Antibody Fv variants against bacterial RlpA

The target was RlpA, a probable endolytic peptidoglycan transglycosylase from bacteria. Its site combined strands and loops with a short stretch of helix.

Target sequence: MSWFPENSSVNHAASTSPDVLMDTKNRFHVAEGKASYYGKEFHGRKTASGEHFNRFNFTAAHRSLAFGTNVKVTNLDNGKNVMVRINDRGPFMKGRIIDVSPAAAREIGLYGTGTANVRIEAYN

Starting Fv: VH: QITLKESGPTLVKPTQTLTLTCTVSGFSLTSYDVNWIRQPPGKALEWLGVILNDGDKNYNAAFMSRLTITKDNSKNQVVLTMNNMDPVDTATYYCARPLGRIRSITLDYWGQGTLVTVSS VL: DIQMTQSPSSLSASVGDRVTITCKASQDILNLVAWYQQKPGKAPKLLIYDASYRYTGVPDRFSGSGYGTDFTFTISSLQPEDIATYFCQQSGDDTPTFGQGTKLEIK

Computed backbone of the complex, before any changes:
Amino acid sequence: MSWFPENSSVNHAASTSPDVLMDTKNRFHVAEGKASYYGKEFHGRKTASGEHFNRFNFTAAHRSLAFGTNVKVTNLDNGKNVMVRINDRGPFMKGRIIDVSPAAAREIGLYGTGTANVRIEAYN
Amino acid sequence: QITLKESGPTLVKPTQTLTLTCTVSGFSLTSYDVNWIRQPPGKALEWLGVILNDGDKNYNAAFMSRLTITKDNSKNQVVLTMNNMDPVDTATYYCARPLGRIRSITLDYWGQGTLVTVSS
Amino acid sequence: DIQMTQSPSSLSASVGDRVTITCKASQDILNLVAWYQQKPGKAPKLLIYDASYRYTGVPDRFSGSGYGTDFTFTISSLQPEDIATYFCQQSGDDTPTFGQGTKLEIK
């Protein structure tokens, strides 16, 4: 089954929709790699999008996904997931694909371990 | 108190293998990456590579054919191995820890550095 | 690799002078620039990260700015203890690179 966002001209899936309702029709990017989370010293700093980073919001950094993209992050070690919104750029380290806020990290059990293997699924 | 200290030989002959050990204190190698950087006398710093908190590695392409970074988390040691040393590899070698553990290779704690001279 | 072109390579200034050093990146690196001070025989010390944020304990006279490719480091009022070489560093890709440095001397 090949899923690619050629048909992604229809968008704006509500951020309150369950993961099941953000179905594969809207999914345009899937990747696996390592995730980490922002250190406490980043709180209040301006992100690449111009938004101020808030460690309590469900946001993340990605190298190239458009700001505002909704991404499901699944911790492959425990199966937990969280939805985040891209508002920053990075991480710029080989093998790392996303850095999430501390709040998002807590939701998926990443906070105590520092890093985890994740699957990310980007939606329009 | 966060410290990093480089140790190993200060003189190496051309073609030999350099092995340097970075001993860390005040933080866990399971929580922070450790980078290796060198500075030839009078020249700019050159980043060599990093070993991540989970053991993954990333090397500067210019050195990757002869560079290996390993670590022992329980001994608080990170080891740099560089094969086939040449006089142009004469430099001060540093290990360093990044600011925070995400997003950045910005280095807030550095070892004192150790000068390695490569000559006959 | 992203090249960081730093200028000037050296400069002399008097105590109390405003000093400005620039780095230009060969491609867009957002705000992902750090500035370091290095005194002879010592390891670099981090002064500024993410283009404009002072590291803990760094005096207010040190500042930075820039976004994209053009970055500026400023010492607002030069002090005798600021004699050093200053380097920029980019972290906008997988391979950090450093400027060639600016040797700062006091007249």
């Amino acid at each position: 089954m090949s899923w690619f966002p050629e048909n992604s001209s229809v968008n704006h899936a509500a951020s309150t929709s369950p993961d099941v309702l953000m179905d594969t029709k809207n999914r345009f990017h899937v990747a696996e790699g390592k995730a980490s989370y922002y250190g406490k010293e980043f709180h209040g700093r301006k992100t690449a999008s111009g938004e101020h980073f808030n460690r309590f919001n469900f946001t993340a950094a990605h190298r190239s996904l458009a700001f505002g993209t909704n991404v499901k992050v699944t911790n492959l070690d425990n199966g937990k997931n969280v939805m985040v919104r891209i508002n920053d750029r990075g991480p710029f380290m080989k093998g790392r694909i996303i850095d999430v806020s501390p709040a998002a990290a807590r939701e998926i059990g990443l906070y105590g371990t520092g890093t985890a293997n994740v699957r990310i699924e980007a939606y329009n | 108190q966060i410290t990093l200290k480089e140790s190993g030989p200060t003189l190496v002959k051309p073609t030999q293998t350099l092995t340097l050990t970075c001993t860390v204190s005040g933080f866990s190698l399971t929580s922070y990456d450790v980078n290796w950087i060198r500075q030839p006398p009078g020249k700019a710093l050159e980043w060599l590579g990093v070993i991540l908190n989970d053991g993954d590695k990333n090397y500067n392409a210019a050195f990757m054919s002869r560079l290996t970074i390993t670590k022992d988390n329980s001994k608080n040691q990170v080891v740099l191995t560089m094969n086939n040393m040449d006089p142009v590899d004469t430099a001060t070698y540093y290990c360093a820890r990044p600011l925070g553990r995400i997003r950045s290779i910005t280095l807030d704690y550095w070892g004192q550095g150790t000068l390695v001279t490569v000559s006959s | 690799d992203i090249q960081m072109t730093q200028s000037p390579s050296s400069l002399s200034a008097s105590v109390g002078d405003r000093v400005t050093i620039t780095c230009k990146a060969s491609q867009d690196i957002l705000n992902l620039v750090a500035w370091y001070q290095q005194k002879p025989g010592k390891a670099p010390k981090l002064l500024i990260y993410d283009a404009s944020y002072r590291y803990t304990g760094v005096p207010d006279r040190f500042s930075g700015s820039g976004y994209g490719t053009d970055f500026t480091f400023t010492i607002s009022s030069l002090q005798p203890e600021d004699i050093a070489t200053y380097f920029c560093q980019q972290s906008g890709d997988d391979t950090p690179t450093f400027g060639q440095g600016t040797k700062l001397e006091i007249k």

The site included target K34, S36 to G39, E41, F42, R45, K46, R63, the loop from D88 to K94, R96 and D99. Binder residues are marked HC (heavy chain) or LC (light chain), unmarked residues belong to the target, and numbering is sequential along each chain. All structures and effects on binding were computed, not measured. Each trial was compared with the baseline, the best design up to that point.

The first trial, HC R103L, replaced a CDR-H3 arginine that lay against Y38 and formed a salt bridge with D88. With leucine in place, the Fv was predicted to bind worse. The variant had no reliable pose, but losing the charge pair was a likely cause.

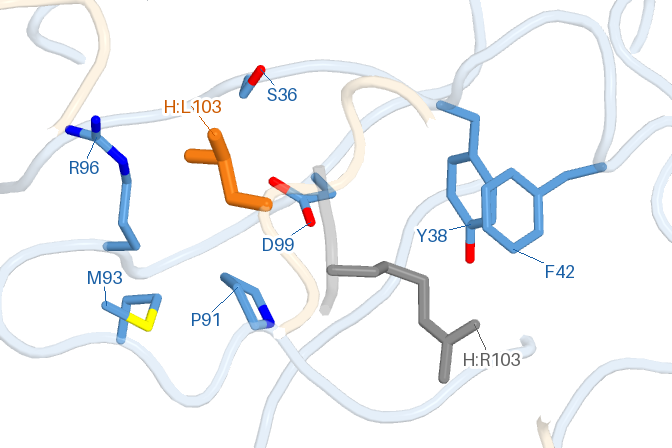
HC R103L near target Y38, F42 and D99, with the old side chain gray, the new one orange and target residues blue. Each close-up shows one of several predicted models, with close polar atoms joined by dashes; some don't hold up in repeat predictions, and the text doesn't count them.

HC D33Q changed a CDR-H1 aspartate that only grazed M93 and R96. It pushed predicted binding downward. The glutamine could not be placed with confidence; a negative charge near R96 may have helped even without close contact.

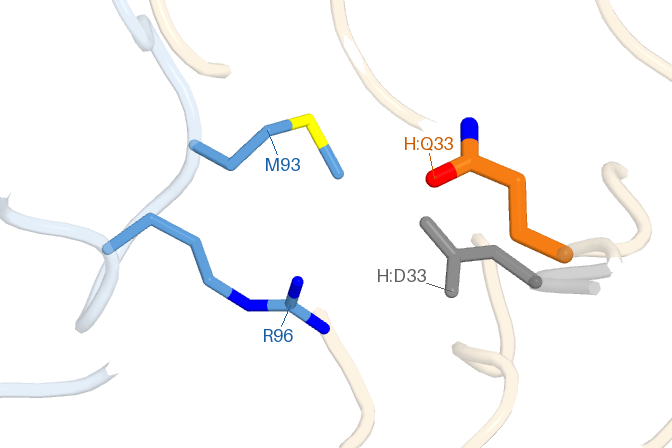
HC D33Q beside target M93 and R96.

LC Y49R replaced a framework tyrosine resting against R45. According to the model, it decreased binding. The new geometry was uncertain, though repulsion between the two arginines would be a reasonable explanation.

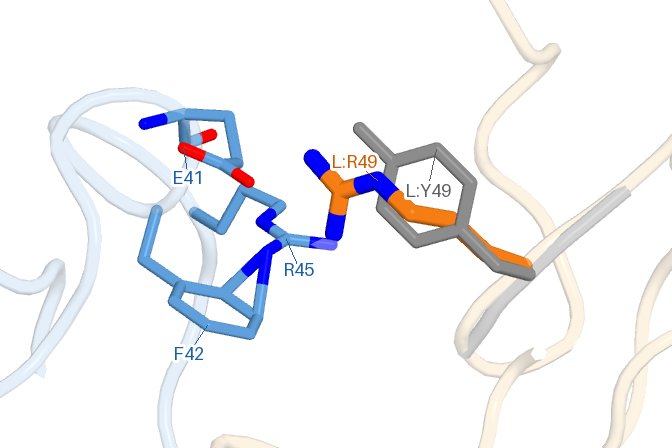
LC Y49R laid onto the baseline pose, with target E41, F42 and R45.

HC R101G removed a CDR-H3 side chain that leaned on Y37. The resulting Fv was expected to bind less well. No dependable pose emerged, and glycine may have both given up that contact and loosened the loop.

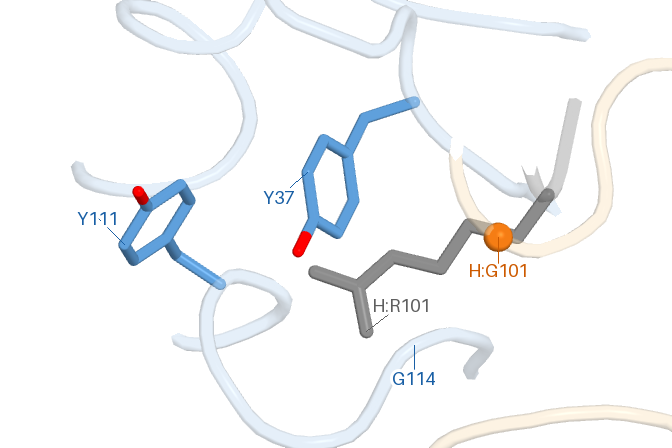
HC R101G with target Y37, Y111 and G114.

HC R103N put a short polar residue in place of the arginine that met Y38 and D88. Computed binding went down, again without a settled pose. Together with the leucine result, this suggested that neither a greasy nor a neutral polar group could replace arginine's reach and charge.

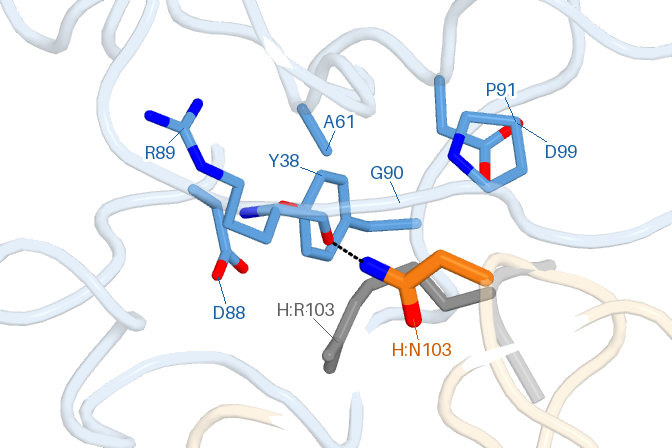
HC R103N with target Y38, D88 and D99.

LC D94E lengthened a CDR-L3 aspartate that paired with R63, touched M93 and K94, and hydrogen-bonded to the M93 backbone. In the model it increased binding, and it became the baseline. Glutamate kept the salt bridge and lay along R63 and K94, but gave up the M93 contacts. Elsewhere, HC L99 met F42 and HC R103 packed against D88. The extra methylene may have preserved the charge pair while letting the Fv sit more comfortably.

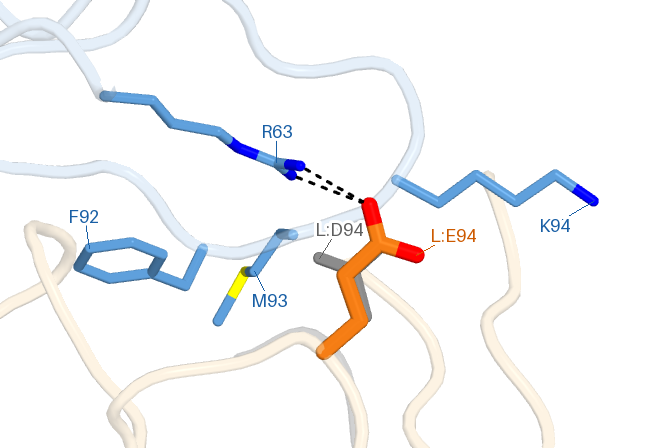
LC D94E with target R63, M93 and K94.

LC G92K added a long, charged side chain at a CDR-L3 glycine that just brushed F92. With lysine there, the Fv was predicted to bind worse. The lysine lay against F92, but the newly gained packing of HC L99 and HC R103 disappeared. Added bulk here may have displaced CDR-H3.

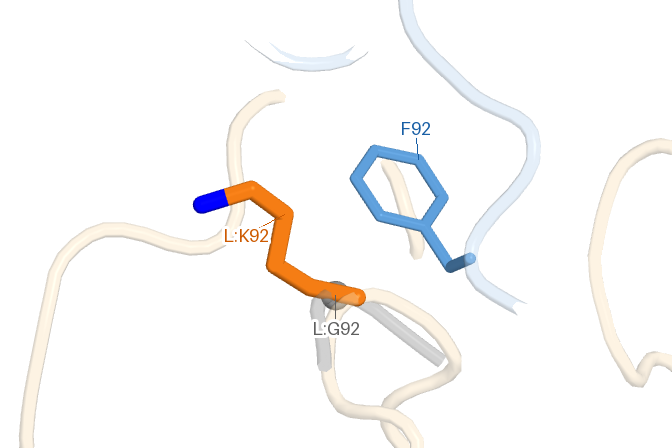
LC G92K beside target F92.

HC I102S shrank a CDR-H3 isoleucine that contacted Y37, Y38 and D99. It moved predicted binding upward and was carried forward. Serine sat against F42 instead. HC R101 gained a backbone-to-backbone hydrogen bond with G39, and HC R103 reached P91 and bonded to the R89 backbone, although LC Y53 stopped packing against K46. The smaller residue probably let its two neighbouring arginines settle closer to the target.

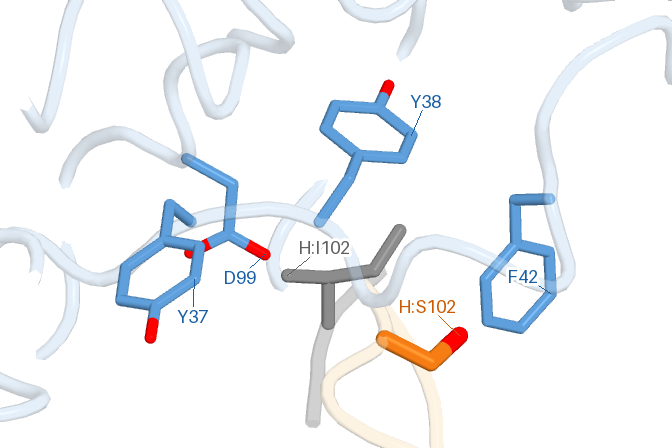
HC I102S with target Y37, Y38, F42 and D99.

HC G100P replaced a CDR-H3 glycine whose backbone hydrogen-bonded to E41. According to the prediction, it increased binding, and it joined the baseline. Proline lacked that bond and only skimmed G39, E41 and F42. Next door, however, HC R101 gained hydrogen bonds to S36 and the G114 backbone and packed against G39, while HC R103 lost its bond to R89. Proline restricts the backbone, so it may have held the loop in a shape that presented HC R101 well.

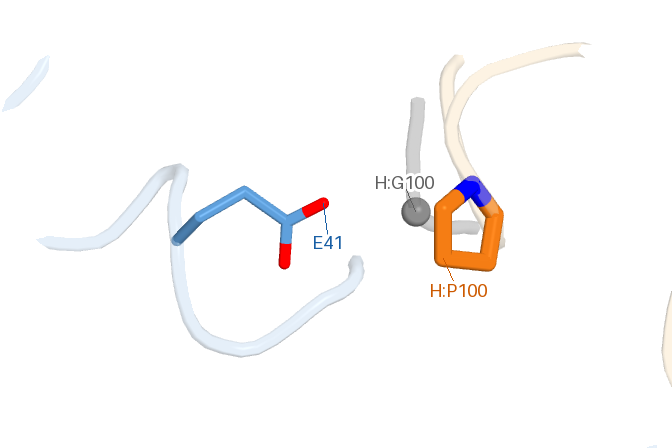
HC G100P beside target E41.

LC G92K was tried again on this baseline, where the glycine still made only glancing contact with F92. The Fv was once more expected to bind worse. Lysine met F92, and HC R103 shifted from G90 and P91 toward D88 and the R89 backbone. The mutation altered that arginine's contacts on both backgrounds, which suggested there was little room for a large side chain.

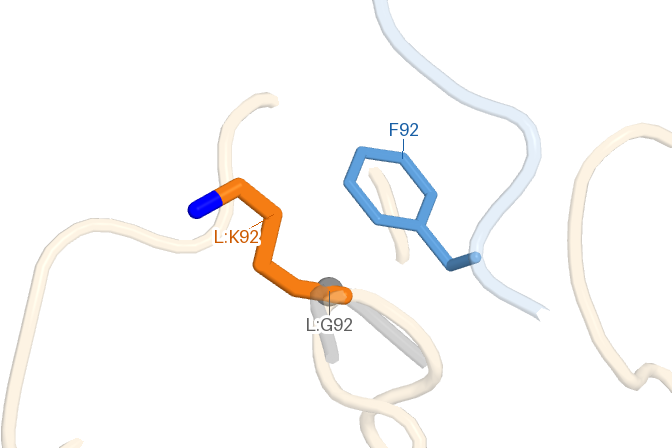
LC G92K with target F92.

LC Y53Q replaced a CDR-L2 tyrosine that lay against R45 and hydrogen-bonded to the K46 backbone. It drove predicted binding sharply downward. Glutamine hardly reached R45, the backbone bond was gone, and HC S102 lost contact with F42. The ring probably offered a flat surface for the target arginine while holding its hydroxyl within reach of K46.

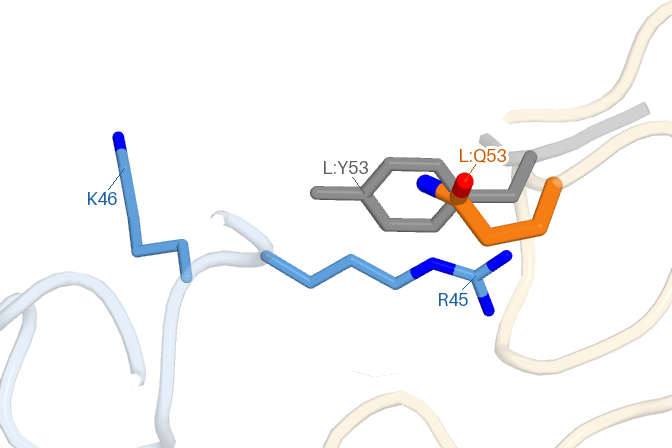
LC Y53Q with target R45 and K46.

LC E94W exchanged the glutamate, which by then touched R63, M93 and K94 and still formed the R63 salt bridge, for a large aromatic residue. In the model, binding decreased greatly. Tryptophan touched the same residues plus F92, but could not form the salt bridge. HC R101 lost its packing against G114, and HC R103 left Y38 and A61 while gaining D88. The added surface apparently could not repay the missing charge and the disturbance to CDR-H3.

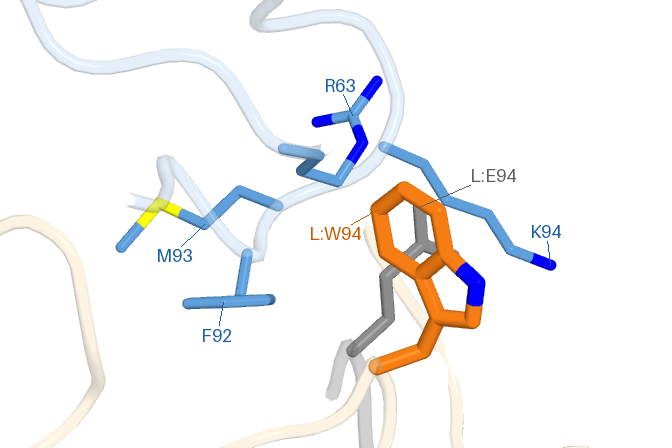
LC E94W with target R63, F92, M93 and K94.

LC N31I changed a CDR-L1 asparagine with no consistent target contact. With isoleucine in place, the Fv was predicted to bind worse. The new side chain only grazed K46, and the contacts did not explain the result.

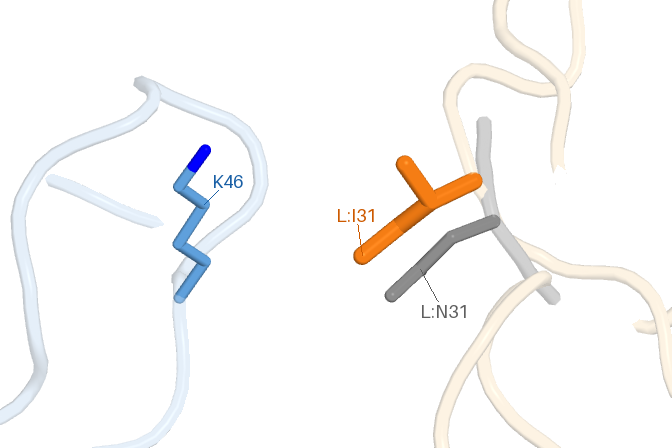
LC N31I beside target K46.

HC R101G was repeated at a point when the arginine lay against Y37, Y38, G39 and G114, and hydrogen-bonded to S36, Y37 and the backbones of G39 and G114. It lowered computed binding. Glycine retained only the backbone bond to G39. The salt bridge with R96 passed from HC D54 to HC D33, and HC R103 moved from A61 and G90 toward D88 and R89. As on the starting design, losing the side chain's contacts was the likely cost.

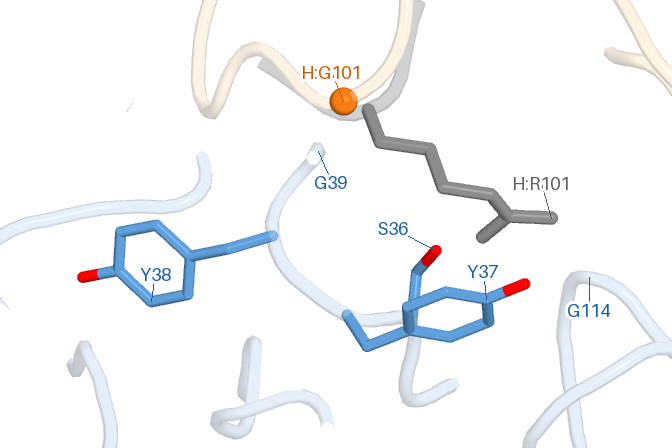
HC R101G with target S36, Y37, Y38, G39 and G114.

The best design overall carried HC G100P/I102S and LC D94E. Its predicted binding was far better than that of the starting Fv, and its interface was modelled with confidence.

Final Fv: VH: QITLKESGPTLVKPTQTLTLTCTVSGFSLTSYDVNWIRQPPGKALEWLGVILNDGDKNYNAAFMSRLTITKDNSKNQVVLTMNNMDPVDTATYYCARPLPRSRSITLDYWGQGTLVTVSS VL: DIQMTQSPSSLSASVGDRVTITCKASQDILNLVAWYQQKPGKAPKLLIYDASYRYTGVPDRFSGSGYGTDFTFTISSLQPEDIATYFCQQSGDETPTFGQGTKLEIK

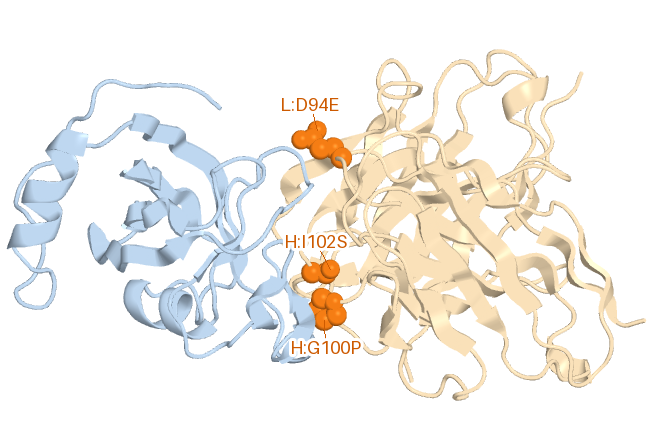
The whole final complex, with the target pale blue, the binder pale orange, and HC G100P/I102S and LC D94E as orange spheres.

The predictions favored an interface built around two CDR-H3 arginines. HC R101 spanned S36 to G39 and G114, while HC R103 sat among Y38, F42, A61 and P91 and, in the final design, paired with D99. Around them, a rigid proline at HC 100 and a small serine at HC 102 were preferred, probably for how they positioned the loop. On the light chain, the predictions favored glutamate at LC 94 opposite R63, and tyrosines at LC 49 and LC 53 against R45. HC D54 and HC D56 supplied acidic partners for K34, though neither was varied.

The changes to avoid, by the same predictions, were replacing either arginine with a shorter neutral residue, removing the negative charge at HC 33 or LC 94, trading away either tyrosine ring, and placing lysine at LC 92 or isoleucine at LC 31. Extra contact at the mutated position was not favored when it came at the expense of contacts made by CDR-H3.